Nanobody variants against the Clp protease adapter ClpS

The target is the ATP-dependent Clp protease adapter protein ClpS from Shewanella sp.

Target sequence: MGKTGNIEHVEERVESELMPPSMYKVILNNDDYTPMDFVIEVLQIFFRKNEQEATDIMLTIHHQGKGICGIFPYGIAETKVIQVNQFARQNQHPLLCSLEKA

Starting nanobody, numbered sequentially along the chain rather than by an antibody scheme: EVQLVESGGGVVQPGGSLRLSCAASGFDSSDYIMSWVRQAPGKGPEWVSFITKNGRFLMYADSVKGRFTISRDNSKNTLYLQMNSLRPEDTALYYCATDVDWDYEFDSSSQGTLVTVSS

The predicted pose of the binder on its target:
């Protein structure tokens, strides 16, 4: 196995702060009007939950006011929020998807 | 063998209508969310619409909402797209898929059906 060694100029480095990747929770919020089967569909379509997982999260949303659907980097989390809210509105439901920093 | 075969494309004038079909064979499409995707000449793929397994919930891209209607007939293993009020910018190759790919990484191995809207 051959390695090509890098010859680098010795430069005084300016240290930058390394930031860990920011992760966001994608949240579904309970309301009194969105049918439970629609919430299950959202979880299966957008968060790839199987039926039992989706049912469990739906019950958590119903009983505790909100539920975590997944944790993603910001770009993916934001896209999920937009897609879920658009799907809900096109199907005449007030369901609200939001994000929080994990 | 698993296949999706699109049909119903053609040449129409602006304001016209077409009805596309997507016939599934080799599997039961009622087990899947079904989507329409289009690709205009020289452009990347654009998601158009999807319909859930039993047809209860739908979604449309903003560019087609109000003009296009997705439907499915699970007894015929077939997905449909009714396109009304067609515009030149609807010109594209249209194809169907068995999932929703929000990253637009759709399988392009199917042939699709060409829709051309020109005066």
């Amino acid at each position: 196995m051959g390695k090509t060694g890098n010859i680098e100029h010795v430069e005084e480095r300016v240290e930058s702060e390394l930031m860990p990747p920011s992760m966001y929770k994608v949240i579904l919020n309970n309301d009194d009007y969105t049918p439970m089967d629609f919430v299950i569909e959202v979880l299966q379509i957008f968060f790839r939950k199987n039926e039992q997982e989706a049912t469990d999260i739906m019950l958590t949303i119903h009983h505790q006011g909100k539920g975590i659907c997944g944790i993603f980097p910001y770009g993916i989390a934001e896209t999920k929020v937009i897609q879920v809210n658009q799907f809900a509105r096109q199907n005449q439901h007030p369901l609200l998807c939001s994000l929080e920093k994990a | 063998e698993v296949q999706l075969v699109e049909s119903g494309g053609g040449v129409v004038q602006p304001g016209g209508s077409l009805r596309l079909s997507c016939a599934a064979s080799g599997f039961d499409s009622s087990d899947y969310i079904m989507s329409w995707v289009r690709q205009a000449p020289g452009k990347g793929p654009e998601w158009v619409s999807f319909i859930t397994k039993n047809g209860r919930f739908l979604m449309y891209a903003d560019s087609v909402k109000g003009r296009f209607t997705i439907s499915r007939d699970n007894s015929k293993n077939t997905l449909y797209l009714q396109m009304n009020s067609l515009r030149p910018e609807d010109t594209a190759l249209y194809y169907c898929a068995t999932d929703v790919d929000w990253d637009y990484e759709f399988d392009s191995s199917s042939q699709g059906t060409l829709v051309t809207v020109s005066s």

Every structure described here is a prediction, and every change in binding is computed from such structures rather than measured.

The first mutant puts glycine in place of the binder's Trp102, and computed binding goes down from that of the starting design. The tryptophan lies against Phe46 and Gln83 of the target, and without it the nanobody has no reliably predicted placement. Glycine has no side chain to cover those residues and may also loosen the binder's loop.

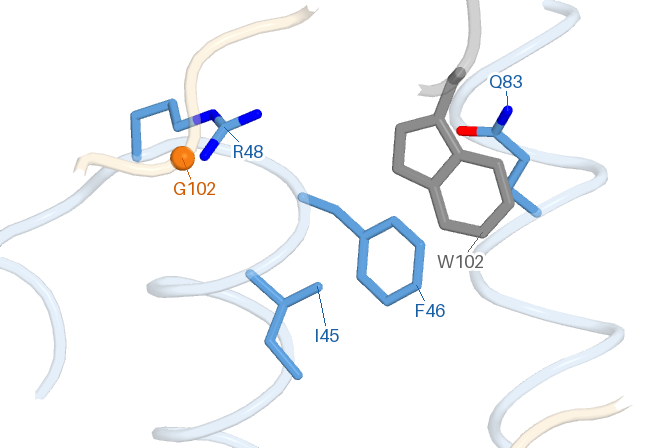
Glycine (orange) in place of Trp102 (gray), overlaid on the earlier design's pose, with target residues Ile45, Phe46, Arg48 and Gln83 in blue. Only one of the repeated predictions is pictured each time, with dashes for its possible hydrogen bonds; the description keeps to bonds found in a majority of the models.

Glycine in place of the binder's Phe57 brings a large predicted loss. In the running best, still the starting design, this ring touches four target residues: Phe38, Glu41, Phe87 and Asn91. The mutant's own contacts are uncertain, but removing the ring presumably empties a space between two target helices.

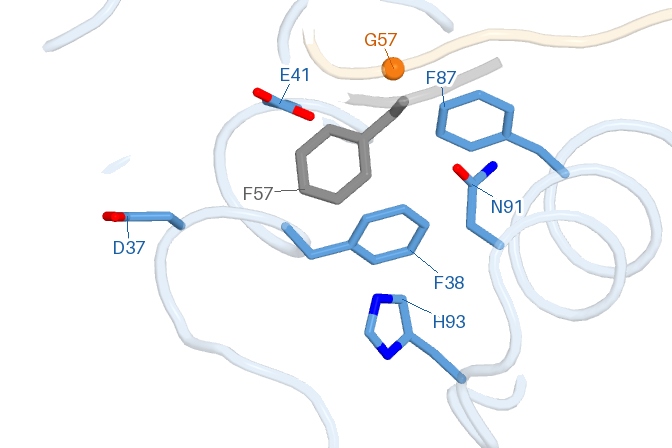
Glycine in place of Phe57, shown with target residues including Phe38, Glu41, Phe87 and Asn91.

With proline in place of the same Phe57, the modelled interface deteriorates, and no dependable pose emerges. Proline's small ring folds back onto the backbone, so it probably cannot reach the target's Phe38 and Phe87 as a phenyl group does.

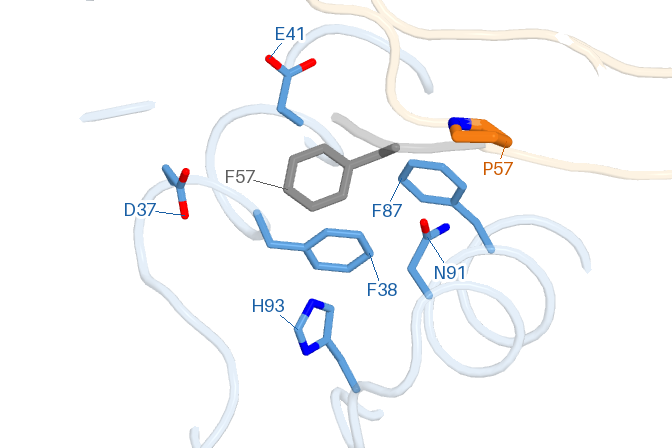
Proline in place of Phe57, superimposed on the earlier pose near the target's Phe38, Glu41, Phe87 and Asn91.

Phenylalanine in place of the binder's Met59 comes out behind in the prediction. Methionine rests against the target's Gln86 and Phe87, whereas the mutant cannot be placed with confidence. Both side chains are hydrophobic, which suggests a problem of shape: a flexible chain can follow a surface that a rigid ring cannot.

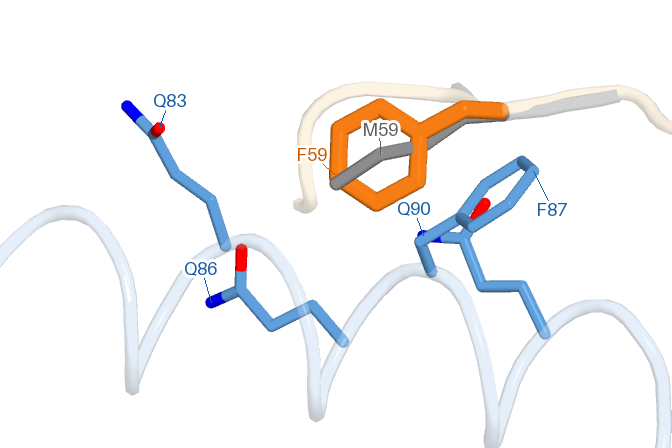
Phenylalanine in place of Met59, beside the target's Gln83, Gln86, Phe87 and Gln90.

Serine in place of the binder's Arg56 sends computed binding sharply down. The arginine forms a salt bridge with the target's Asp37, and serine is too short to stand in for it and carries no charge. The mutant's pose is unresolved, but the size of the loss suggests that this charge pair is an important anchor.

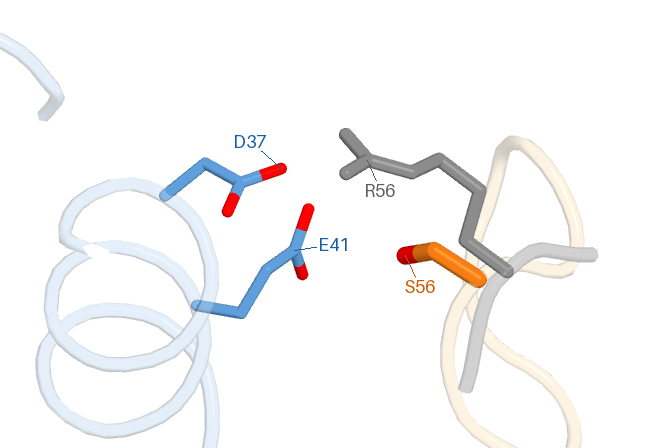
Serine in place of Arg56, laid over the earlier pose with the target's Asp37 and Glu41.

The next mutant carries phenylalanine in place of the binder's Thr52, and the modelled interface deteriorates badly. Threonine only grazes the target's Glu41, Ile45 and Phe87, and with the ring present there is no trustworthy arrangement of the complex. Light contact need not mean spare room, and a likely reading is that phenylalanine overfills the gap.

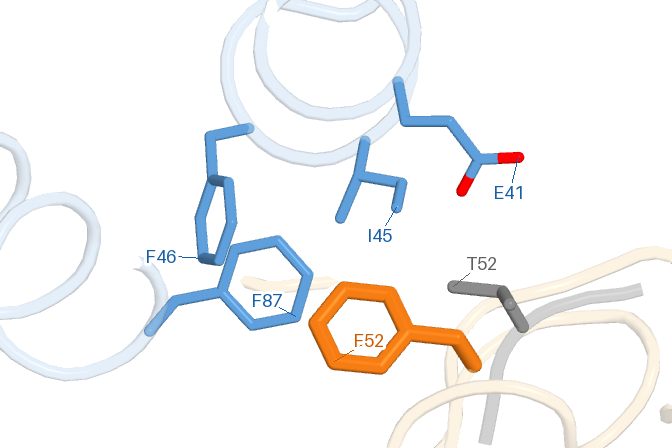
Phenylalanine in place of Thr52, with the target's Glu41, Ile45, Phe46 and Phe87.

Isoleucine in place of the binder's Leu58 gives a predicted loss. Leucine hydrogen-bonds to the target's Asn91 through the backbone, a bond that isoleucine could in principle also make, yet the mutant has no settled pose. The contacts do not explain this result.

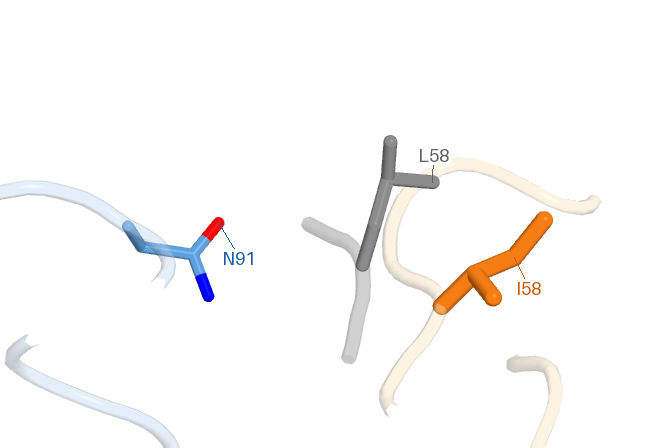
Isoleucine in place of Leu58, next to the target's Asn91.

Histidine in place of the binder's Thr52 comes out far behind in the prediction. Threonine's glancing contacts with the target's Glu41, Ile45 and Phe87 again give way to an uncertain placement. Since a polar ring fares poorly here just as a hydrophobic one does, bulk is the likelier obstacle.

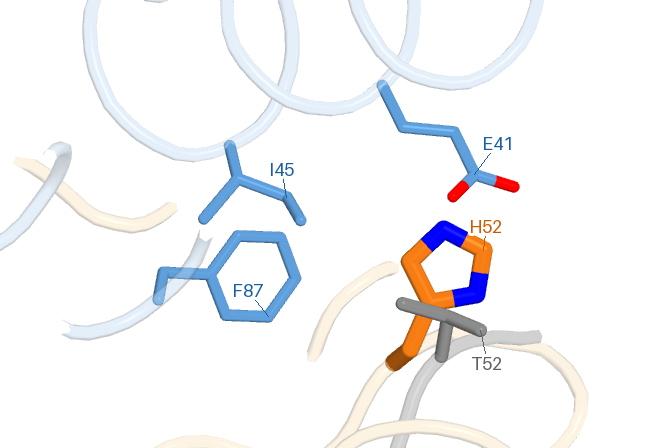
Histidine in place of Thr52, with the target's Glu41, Ile45 and Phe87.

With lysine in place of the binder's Phe57, computed binding falls steeply. Lysine might seem a partner for the target's nearby Asp37 and Glu41, but no reliable pose supports such a pairing. Its slender, charged side chain is probably a poor replacement for a flat ring against the target's Phe38 and Phe87.

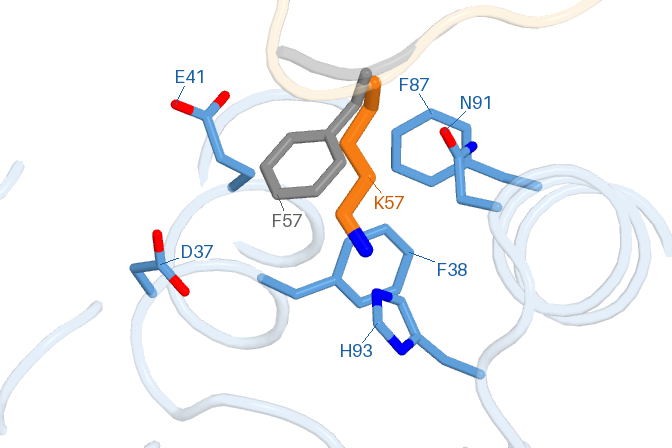
Lysine in place of Phe57, overlaid on the earlier pose among target residues including Asp37, Phe38, Glu41 and Phe87.

Histidine in place of the binder's Trp102 produces a predicted loss. The substitution keeps an aromatic ring, but the complex can no longer be modelled with confidence. Smaller and more polar than tryptophan, histidine presumably covers less of the target's Phe46 and Gln83.

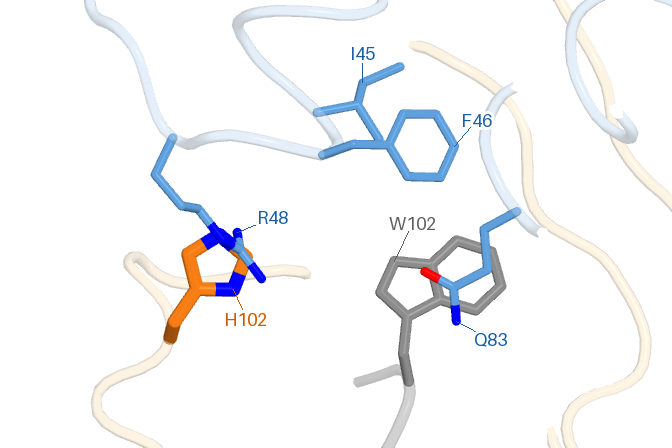
Histidine in place of Trp102, set on the earlier pose with the target's Ile45, Phe46, Arg48 and Gln83.

With tyrosine in place of the binder's Phe57, the modelled interface improves. The ring keeps its contacts with the target's Phe38, Glu41, Phe87 and Asn91, and the residue now also touches Asp37 and hydrogen-bonds to it. Nearby, the binder's Thr52 settles against the target's Glu41. The gain plausibly comes from adding a hydroxyl within reach of a carboxylate while preserving the aromatic packing. This mutant becomes the running best.

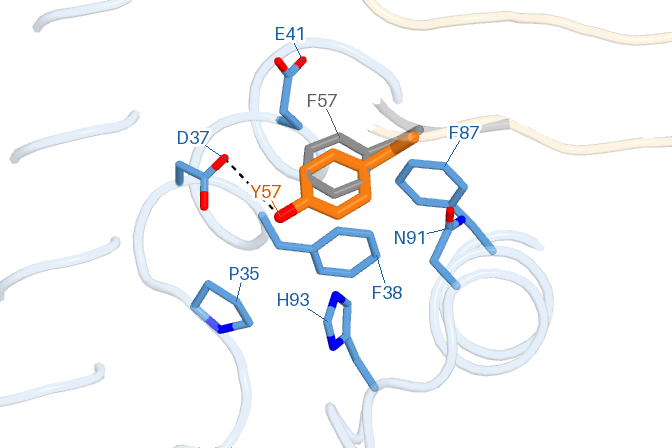
Tyrosine in place of Phe57, among target residues including Asp37, Phe38, Glu41, Phe87 and Asn91.

Valine in place of the binder's Ile33 comes out ahead in the prediction. Both residues lie against the target's Ile45, so the contacts offer no clear reason, though a side chain one carbon smaller may fit more easily. Val33 is carried forward with Tyr57.

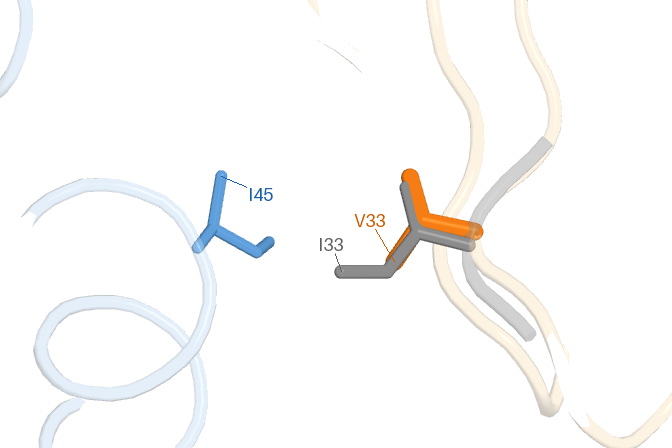
Valine in place of Ile33, beside the target's Ile45.

Valine in place of the binder's Tyr57 brings a large predicted loss. Tyrosine supplies both the hydrogen bond to the target's Asp37 and packing that extends from Phe38 to Asn91, and the mutant has no dependable pose. Hydrophobic character alone appears insufficient at this position.

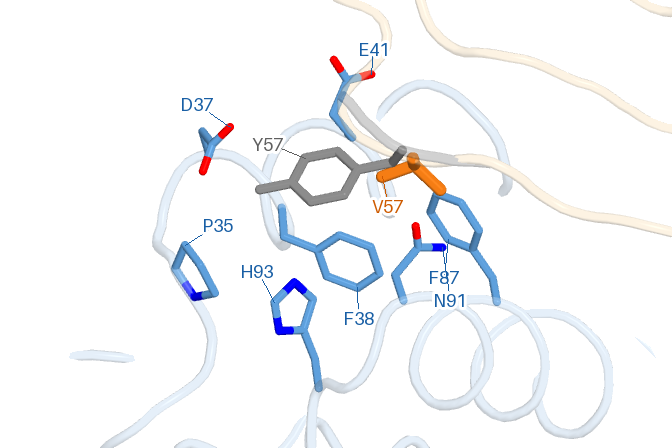
Valine in place of Tyr57, superimposed on the earlier pose near the target's Asp37, Phe38, Glu41, Phe87 and Asn91.

Isoleucine in place of that same Tyr57 takes computed binding a long way down, and the nanobody's placement is again uncertain. Although larger than valine, isoleucine offers neither a flat face for the target's Phe38 and Phe87 nor a hydroxyl for its Asp37, which probably accounts for the similar outcome.

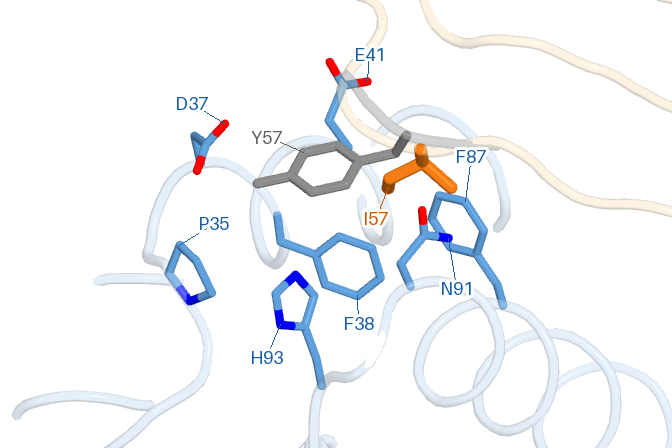
Isoleucine in place of Tyr57, laid over the earlier pose near the target's Asp37, Phe38, Glu41, Phe87 and Asn91.

Threonine in place of the binder's Leu58 gives a predicted gain. The backbone hydrogen bond to the target's Asn91 is present before and after, leaving the gain unexplained by contacts. Branching next to the backbone is unlikely to be the whole reason, since isoleucine shares it and came out behind, albeit in the starting design. Threonine's smaller size or polarity may suit the position. The running best now holds Val33, Tyr57 and Thr58.

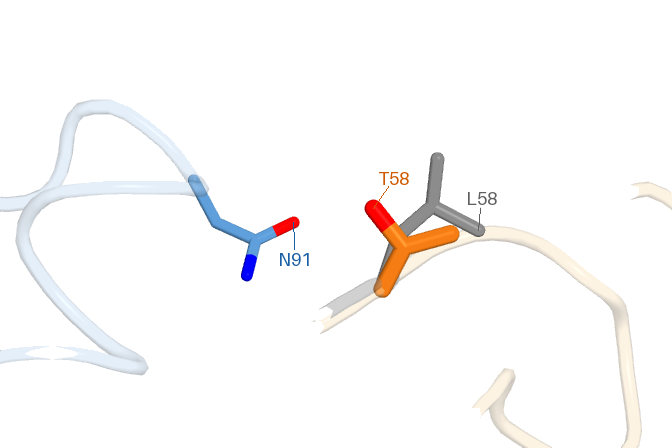
Threonine in place of Leu58, next to the target's Asn91.

With alanine in place of the binder's Tyr57, the modelled interface deteriorates severely. No reliable pose remains, and a methyl group could hardly span the space that tyrosine fills between the target's Asp37, Phe38 and Glu41 on one side and Phe87 and Asn91 on the other.

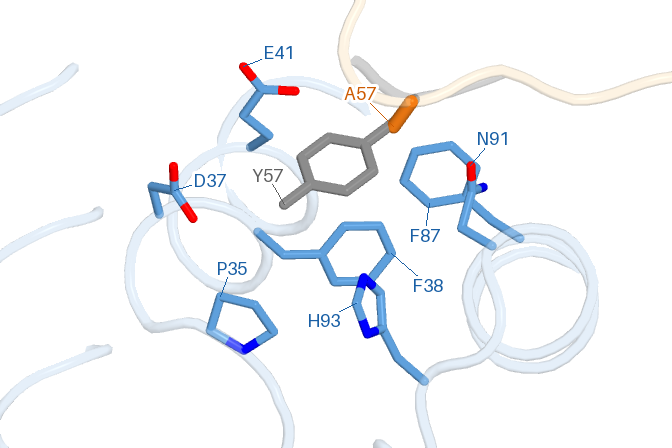
Alanine in place of Tyr57, with target residues including Asp37, Phe38, Glu41, Phe87 and Asn91.

Glutamate in place of the binder's Asp99 leaves computed binding about level. In the running best, the aspartate forms a salt bridge with Arg48 in a target loop, while the longer glutamate makes no consistent contact with the target. This bridge therefore seems to contribute little, unlike the one made by the binder's Arg56. The running best keeps Asp99.

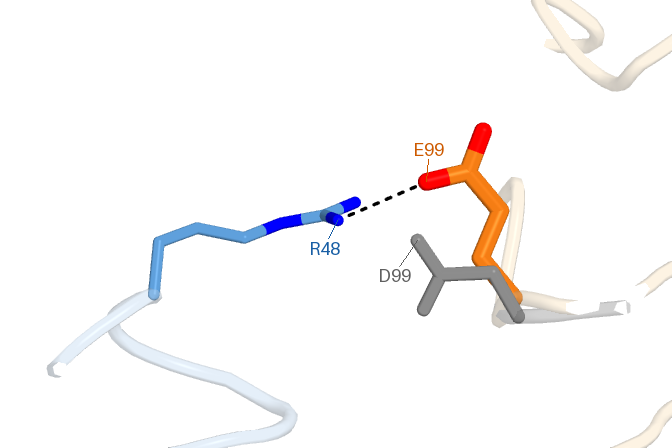
Glutamate in place of Asp99, shown with the target's Arg48.

A mutant with isoleucine in place of the binder's Met59 comes out far behind in the prediction. Methionine by this stage lies along the target's Gln83, Gln86 and Phe87, and the mutant cannot be positioned with any certainty. Taken with the phenylalanine result, this suggests that the surface suits a long, unbranched side chain.

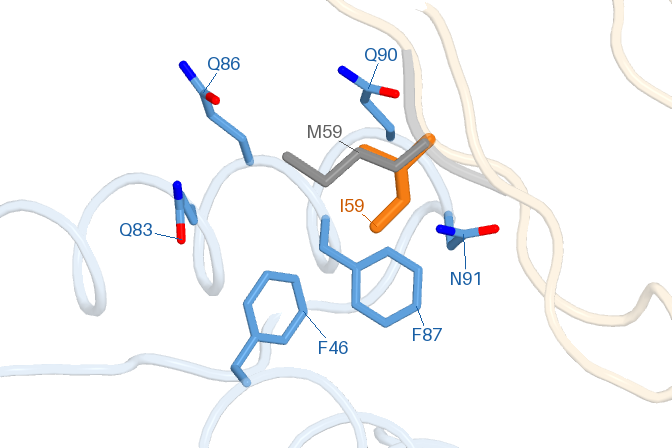
Isoleucine in place of Met59, overlaid on the earlier pose with target residues including Gln83, Gln86 and Phe87.

Lysine in place of the binder's Tyr57 results in a large predicted loss. The tyrosine's packing and its hydrogen bond to the target's Asp37 give way to an unresolved complex. As when lysine replaced phenylalanine here, a positive charge near acidic residues apparently cannot make up for the missing ring.

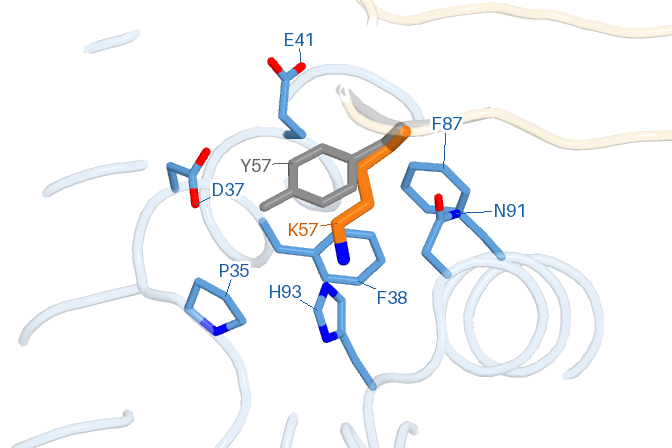
Lysine in place of Tyr57, set on the earlier pose near the target's Asp37, Phe38, Glu41, Phe87 and Asn91.

The best design overall has valine in place of Ile33, tyrosine in place of Phe57 and threonine in place of Leu58. It comes out far ahead of the starting nanobody in the prediction, and its interface is modelled with confidence.

Final sequence: EVQLVESGGGVVQPGGSLRLSCAASGFDSSDYVMSWVRQAPGKGPEWVSFITKNGRYTMYADSVKGRFTISRDNSKNTLYLQMNSLRPEDTALYYCATDVDWDYEFDSSSQGTLVTVSS

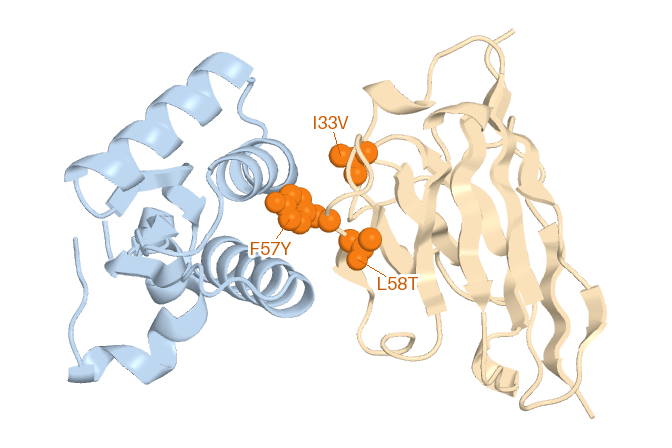
The whole final complex, with ClpS in pale blue, the nanobody in pale orange and the side chains of its Val33, Tyr57 and Thr58 as orange spheres.

Against ClpS, the predictions favor an aromatic ring at binder position 57, lying among the target's Phe38, Glu41, Phe87 and Asn91. Tyrosine is the best of the residues tried and adds a hydrogen bond to the target's Asp37, which also pairs with the binder's Arg56. That arginine is favored too, along with a flexible methionine at 59 along the target's Gln83, Gln86 and Phe87, and a broad tryptophan at 102 over its Phe46 and Gln83.

Around these, the predictions prefer modest side chains on the binder: valine at 33 against the target's Ile45, threonine at 52 against its Glu41, and threonine at 58, where the bond to its Asn91 runs through the backbone. Position 99 accepts either acidic residue. The binder's Phe50, Tyr60, Lys65 and Val100 also contact the target in the final model, but they are not varied, so their preferences are unknown. The substitutions to avoid, on these predictions, are non-aromatic residues at 57, bulky rings at 52, isoleucine at 58, a rigid or branched replacement for Met59, and smaller side chains in place of Arg56 or Trp102.